User: How can an antibody grip a surface where charged side chains lie among small hydrophobic patches and exposed backbone? The target is a bacterial MOSC domain-containing protein.

Target sequence: MGSLLGIYLRPAPGASVVGAEEARAVQGRGLEGDHARGGARQVTLLAREAWNEACAEVGTELDPSLRRANLLVEGVDLVRALGGVLRVGEVRIRLRGETTPCRLMEEARPGLLRALAPAGRGGVYGEVIGGGTLRCGDPVELEG

Starting Fv: VH: EVTLKESGPALVKPTQTLTLTCTFSGFSFGYVGQAIGWIRQPPGKALEWLANIYYNDDKYYNPSLKNRLTISKDTSKNQVVLTMTNMDPVDTATYYCARNIFIGIIVWGQGTMVTVSS VL: DIQMTQSPSSLSASVGDRVTITCLASEDVRIRLAWYQQKPGKAPKLLIYALHRLQSGVPSRFSGSGSGTDYTLTISSLQPEDFATYYCQQMKSKSWTFGGGTKVEIK

This is the structural model for those sequences.
């Protein structure tokens, strides 16, 4: 059983993320307070294990909020869950694809972009198909 | 490698003001959820949180000590500074600098022993 | 401010014993609970974060659990290197409140 460890909102493109203990997910739109607006990329998720592996390869310990993913999770295989529905508490998210890290990762630490390249390390994105309130500590599990 | 190093006097007289500096390296102190703070431990006693400062300059103090404490940061020097006024022998302790992220305190300094006596 | 009440303050145990340490919080801290191990002369070391997650390099004999306001650290089979003082800590608020500590001593 996985867990939601952190919620990060991106109020505008390029702005620093804002950490939250809870956030409202809106079906078809994404998270309230986040700049994302509909489509297939309404919410982004990062597995802490994958982030830790990437940081270890470059000999560093970086805060996972640097990746700017909306939901930091642990104990669930996000790549294996692609194409399925992830339940986070009462919220349901259809996972659509892998996110692609950009040059910001390499600027933060030389080699990090390459370390995030293996499948799933950079995170995944999806769409909210069942809304509700997300709270840190919520269980995370793949439906079906 | 992330490091935190405490510096300051080992001996302070009663009523004097203690100034402790934490010099950090190996991370950028500009990202959400990051805080650096101070925790003390009198010999043989429990850990006691003193103060912390967040990446955005928000500051929080132990309510029982807040009138005596000031925390500040200078990110250009990679430093966090704590001052504690009106020191008393009961304030004799090891003082730790620590870095917290959203999931826990992941880096502790080695600590610096401060003795308050005449 | 969130108060943390830790019990017992000390206990004596033998190698191989199951050890249980409890923290009570003044309000529900959800997953924002951590456990630390401290050996004499050393800084504390993170054992458990997010209520039940093991920090890298921590043996699986350590486990964390809890709900609401009651939180528990369990050592399933105490080892010689586990004689230390243990602290809980809440991180739900911006304050870093620690429990009073539990000293685990050789019986």
């Amino acid at each position: 059983m996985g867990s939601l460890l952190g919620i990060y909102l991106r109020p505008a493109p390029g702005a620093s993320v804002v950490g939250a203990e809870e956030a409202r997910a809106v079906q078809g739109r994404g998270l309230e307070g986040d700049h994302a607006r509909g489509g297939a990329r309404q919410v982004t998720l990062l597995a802490r294990e994958a982030w830790n592996e990437a940081c270890a390869e470059v000999g560093t310990e970086l805060d996972p909020s640097l990746r700017r993913a909306n939901l930091l999770v642990e104990g669930v295989d996000l790549v294996r869950a692609l194409g399925g529905v992830l339940r986070v508490g009462e919220v349901r998210i259809r996972l659509r694809g892998e996110t692609t890290p950009c040059r910001l990762m390499e600027e933060a630490r030389p080699g990090l972009l390459r370390a995030l390249a293996p499948a799933g390390r950079g995170g995944v994105y999806g769409e909210v198909i069942g809304g509700g309130t997300l709270r840190c500590g919520d269980p995370v599990e793949l439906e079906g | 490698e992330v490091t935190l190093k405490e510096s300051g006097p080992a001996l302070v007289k009663p009523t004097q003001t203690l100034t402790l500096t934490c010099t950090f390296s190996g991370f950028s102190f500009g990202y959400v959820g990051q805080a650096i703070g101070w925790i003390r431990q009198p010999p043989g006693k429990a850990l006691e949180w003193l103060a912390n400062i967040y990446y955005n300059d928000d500051k929080y103090y132990n309510p029982s000590l807040k009138n005596r404490l000031t925390i500040s940061k200078d990110t250009s020097k990679n430093q966090v500074v704590l001052t504690m006024t009106n020191m008393d022998p009961v304030d004799t302790a090891t003082y730790y600098c620590a870095r917290n992220i959203f999931i826990g305190i992941i880096v502790w300094g080695q600590g610096t022993m401060v003795t308050v006596s005449s | 401010d969130i108060q943390m009440t830790q019990s017992p303050s000390s206990l004596s145990a033998s190698v191989g014993d199951r050890v249980t340490i409890t923290c009570l919080a003044s309000e529900d801290v959800r997953i924002r609970l951590a456990w630390y191990q401290q050996k004499p002369g050393k800084a504390p070391k993170l054992l458990i974060y997010a209520l039940h997650r093991l920090q890298s390099g921590v043996p699986s004999r350590f486990s964390g659990s809890g709900s609401g306001t009651d939180y528990t650290l369990t050592i399933s089979s105490l080892q010689p290197e586990d004689f230390a003082t243990y602290y809980c800590q809440q991180m739900k608020s911006k304050s870093w409140t620690f429990g009073g500590g539990t000293k685990v001593e050789i019986k």

Model: It has to cover the hydrophobic patches while giving partners to the polar groups it buries. Initially, VH touches target Y8, V17, V18 and L66, while VL arginines pair with target E21, E74 and D138. Structures and binding changes alike are computed predictions, not measurements. Numbering is sequential along each chain, and residues without a VH or VL label belong to the target.

User: Assess whether VH G33→Y damages binding to the target.

Model: It doesn't; predicted binding improves. The CDR-H1 glycine has no lasting contact, whereas tyrosine lies against Y8 and G19 and hydrogen-bonds to the backbone of I7 and A20, probably filling unused space. VH Y31 also reaches D63, and VH R99 forms a salt bridge with E61. This variant becomes the parent, the design on which further trials build.

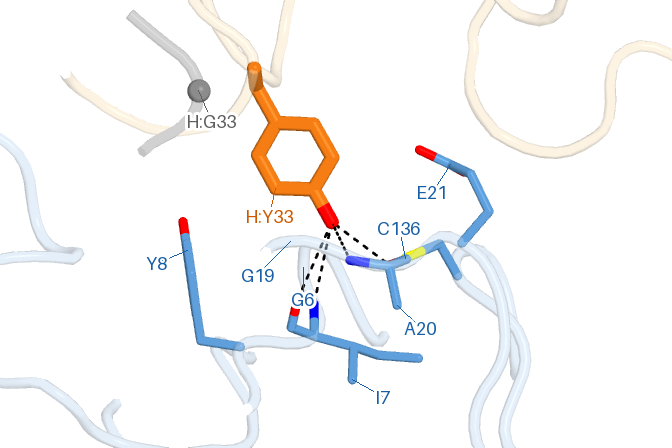
VH G33→Y near I7, Y8, G19 and A20, with the old residue gray, the new one orange and target residues blue. The close-ups each come from a single predicted structure, whose polar contacts are dashed; some don't hold up in repeat predictions, and the text doesn't count them.

User: Should VL R32→I be considered a gain-of-binding variant?

Model: No, predicted binding falls sharply. This CDR-L1 arginine forms a salt bridge with E21 and a hydrogen bond to the L5 backbone. Isoleucine's side chain can do neither, which may be why the variant cannot be placed reliably on the target.

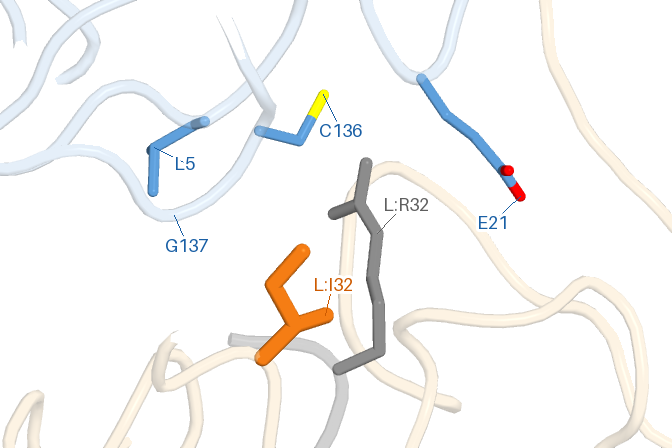
VL R32→I beside L5, E21 and C136.

User: Predict the outcome of VL R32→E/R53→H on complex formation.

Model: Complex formation is predicted to be strongly disfavoured, with no dependable binding geometry. Glutamate would put a negative charge near E21, and histidine in CDR-L2 would probably forfeit the salt bridges from VL R53 to E49 and E74. The trial cannot apportion the loss.

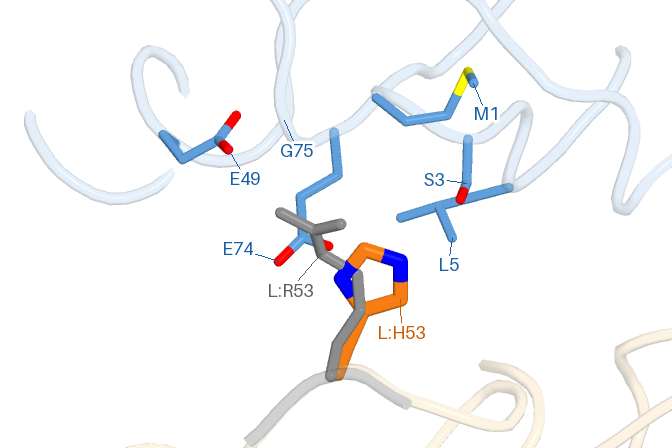
VL R53→H near E49 and E74, overlaid on the parent's pose.

User: Assess whether VH V32→G damages binding.

Model: It doesn't; modelled binding improves greatly, making this the parent. Valine's packing against Y8 and V17 gives way to a hydrogen bond from the glycine backbone to S16, and the antibody shifts. In CDR-H3, VH I101 meets D63 and VH F102 meets G6 and Y8. Meanwhile VH Y31 loses its packing on D63 and L66, and VH Y33 its bond to A20. Glycine's small size and flexibility may let the loops settle better.

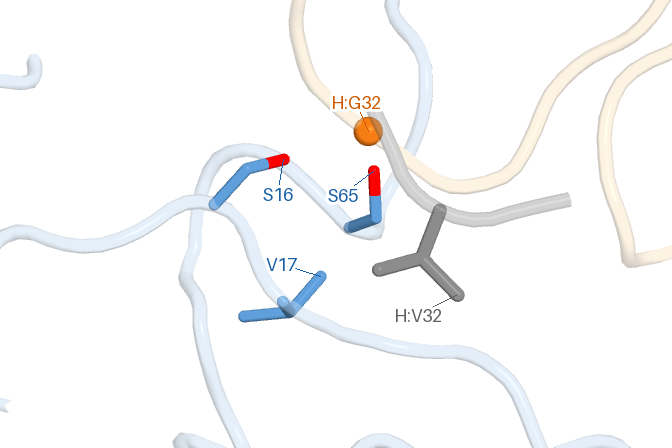
VH V32→G near S16, V17 and S65, with the old binder overlaid on the new pose.

User: Should VH R99→H/VL Y49→W be considered a gain-of-binding variant?

Model: Yes, it gains predicted binding, and both substitutions enter the parent. VH R99 only grazes D63 by now, and histidine makes no persistent contact. At VL framework position 49, tyrosine's hydrogen bond to R48 becomes tryptophan packing, plausibly because a broad ring suits arginine. The pose shifts again, moving VH F102 from G6, Y8 and G19 to P64 and L72. Neither substitution can be credited alone.

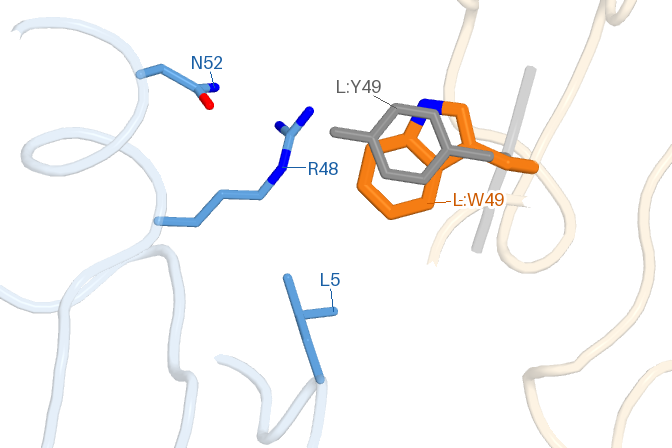
VL Y49→W beside L5, R48 and N52.

User: Predict the outcome of VH Y33→D on complex formation.

Model: It is predicted to be strongly disfavoured. In the current parent, tyrosine covers V17, V18 and G19. Aspartate keeps the backbone hydrogen bond to S65 and touches Y8, but loses that coverage. A short, charged group seems a poor match for this largely nonpolar stretch.

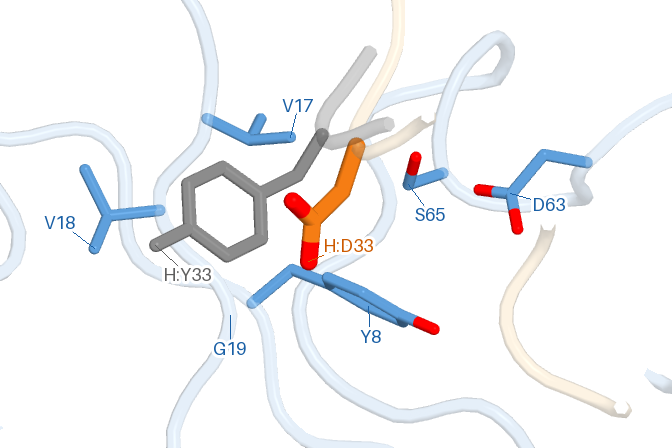
VH Y33→D among Y8, V17, V18, G19 and S65.

User: Assess whether VH Y33→N/VL W49→Y damages binding.

Model: It does; predicted binding suffers badly. Asparagine touches G19 and bonds to its backbone but leaves V17 and V18, while the restored VL tyrosine only brushes R48 and E74. New contacts elsewhere, including VH I103 against R48, do not compensate. Reduced packing at either position could contribute.

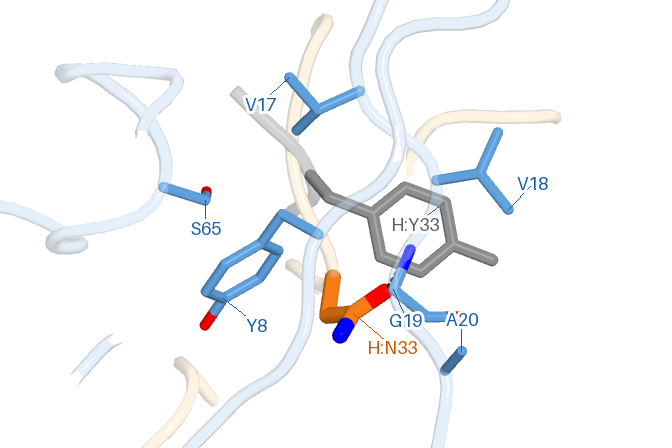
VH Y33→N beside V17, V18 and G19.

User: Should VH I101→T be considered a gain-of-binding variant?

Model: No, predicted binding is about the same, so the parent stays. Isoleucine rests against D63, while the smaller threonine scarcely reaches it, suggesting that this packing contributes little.

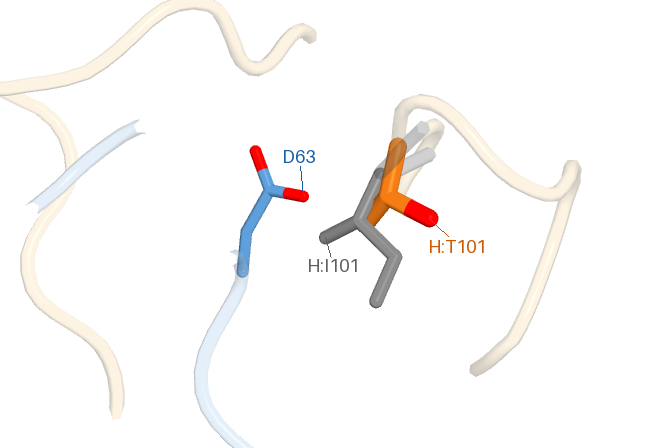
VH I101→T beside D63.

User: Predict the outcome of VH Y31→F/I101→N on complex formation.

Model: It is predicted to be disfavoured. Tyrosine skims L66 and L104, whereas phenylalanine packs against L104. Asparagine retains isoleucine's contact with D63 and adds a hydrogen bond. These apparent gains do not explain the loss.

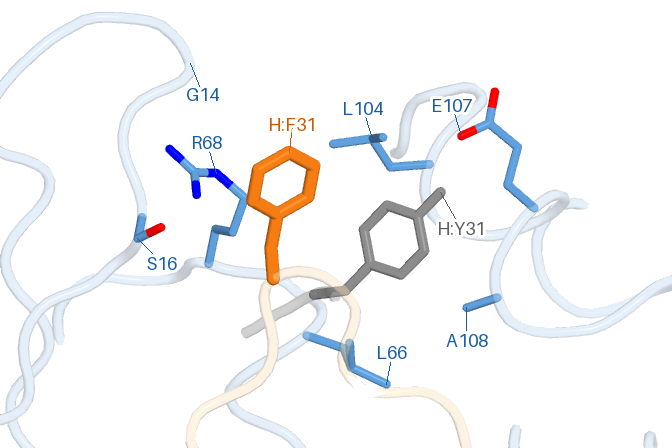
VH Y31→F near L66 and L104.

User: Assess whether VH S28→E damages binding.

Model: It does; computed binding suffers. This CDR-H1 serine sits against A108 in a target helix, and glutamate hardly keeps that contact. A longer, charged side chain may fit poorly here, even though VH Y55 gains contacts with S16 and V17.

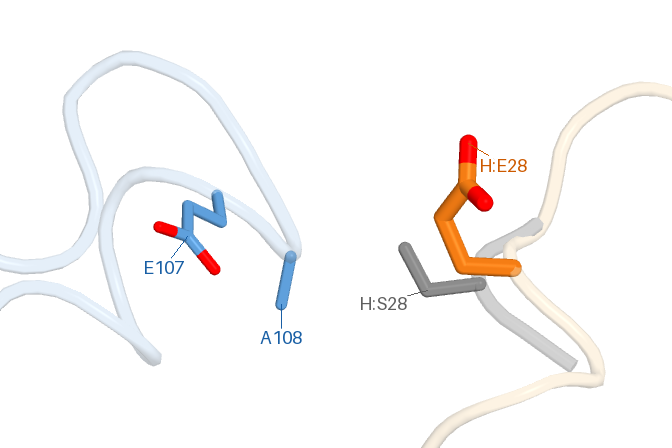
VH S28→E beside E107 and A108.

User: Should VH Y33→S be considered a gain-of-binding variant?

Model: No, the predicted loss is large. Serine keeps the backbone bond to S65 and adds side-chain hydrogen bonds to D63 and S65, yet gives up the packing on V17, V18 and G19. Taken with aspartate and asparagine, this suggests that small polar residues cannot replace the ring's coverage.

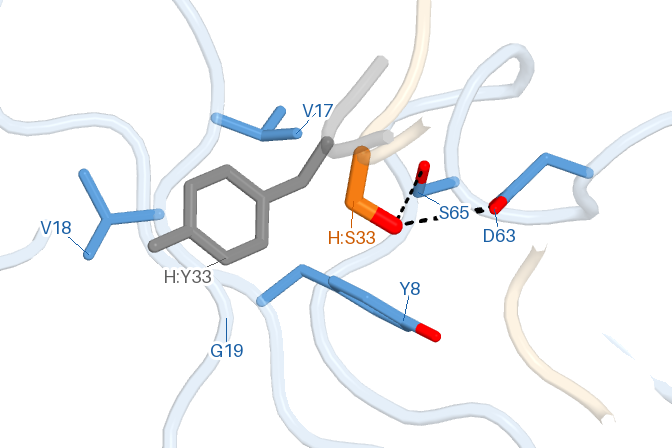
VH Y33→S among V17, V18, G19, D63 and S65.

User: Predict the outcome of VL R32→W on complex formation.

Model: It is predicted to be heavily disfavoured, and no trustworthy pose emerges. Arginine packs against E21 and C136 besides making its salt bridge and its bond to L5. Tryptophan offers bulk without positive charge, so size alone appears insufficient.

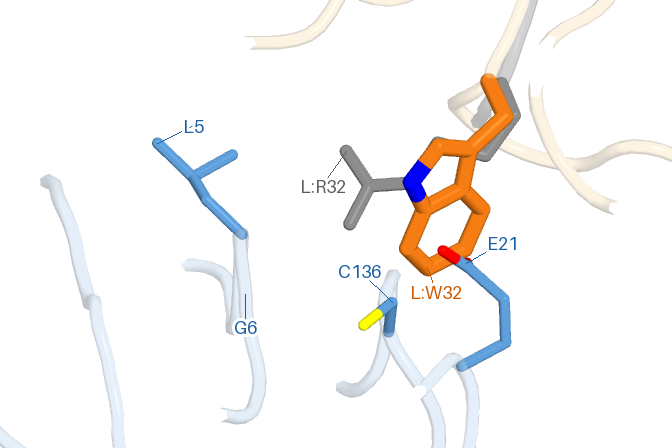
VL R32→W near L5, E21 and C136, overlaid on the parent's pose.

User: Assess whether VL R30→E/R32→A damages binding.

Model: It does; expected binding drops steeply, leaving the new contacts uncertain. VL R30 normally lies along R135, bonds to the C136 backbone and pairs with D138. Glutamate could repel D138, while alanine removes the partner for E21. Since other substitutions of VL R32 are very costly alone, the share due to VL R30 is unknown.

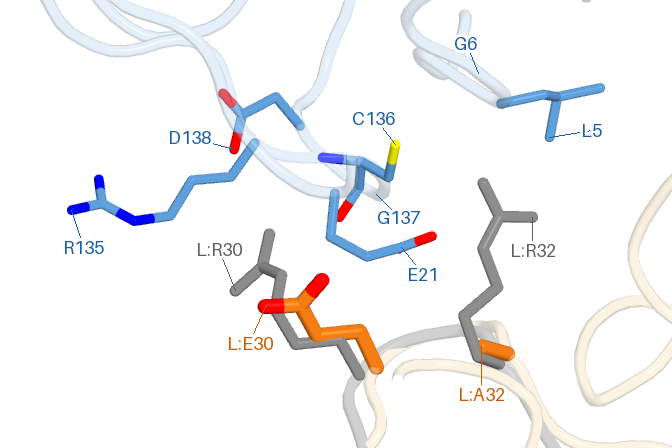
VL R30→E/R32→A near E21, R135, C136 and D138, overlaid on the parent's pose.

User: Should VH I101→H/F102→K be considered a gain-of-binding variant?

Model: No, predicted binding is far weaker, with no reliable arrangement of the complex. In the parent, VH I101 touches D63, while VH F102 bonds to D63 through its backbone and sets its ring against P64 and L72. Lysine probably suits that hydrophobic patch poorly, though histidine may also contribute.

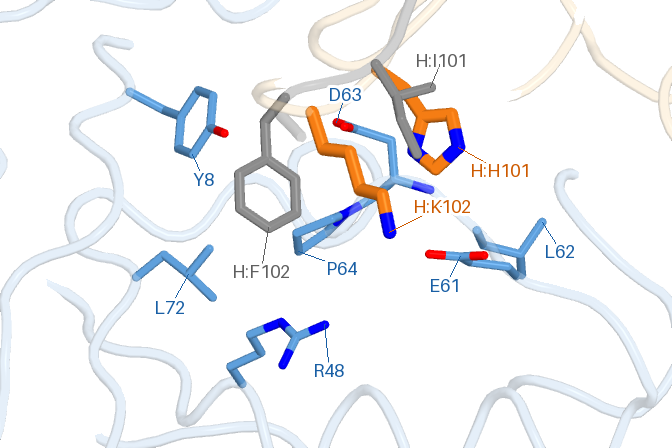
VH I101→H/F102→K near D63, P64 and L72, overlaid on the parent's pose.

User: Which design ranks highest overall?

Model: The one carrying VH V32→G/G33→Y/R99→H and VL Y49→W. It is predicted to bind far better than the start, with a confidently modelled interface.

Final Fv: VH: EVTLKESGPALVKPTQTLTLTCTFSGFSFGYGYQAIGWIRQPPGKALEWLANIYYNDDKYYNPSLKNRLTISKDTSKNQVVLTMTNMDPVDTATYYCAHNIFIGIIVWGQGTMVTVSS VL: DIQMTQSPSSLSASVGDRVTITCLASEDVRIRLAWYQQKPGKAPKLLIWALHRLQSGVPSRFSGSGSGTDYTLTISSLQPEDFATYYCQQMKSKSWTFGGGTKVEIK

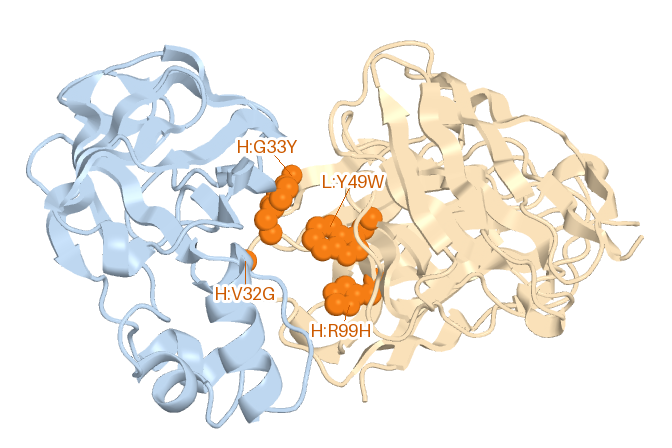
The whole final complex, with the target pale blue, the binder pale orange and side chains that differ from the start as orange spheres.

User: What does this target want from a binder?

Model: The predictions most clearly favour arginine at VL 32, pairing with E21 and bonding to the L5 backbone, and tyrosine at VH 33, covering V17 to G19. They also prefer glycine to valine at VH 32 and serine to glutamate at VH 28.

With support only from contacts and paired substitutions, they favour phenylalanine at VH 102 against P64 and L72, tryptophan at VL 49 against R48 together with histidine at VH 99, and arginines at VL 30 and VL 53 facing D138 and E74. VH 101 accepts isoleucine or threonine.

They argue against removing or reversing the positive charges on this VL face, and against trading aromatic packing for small polar side chains, even ones that add hydrogen bonds.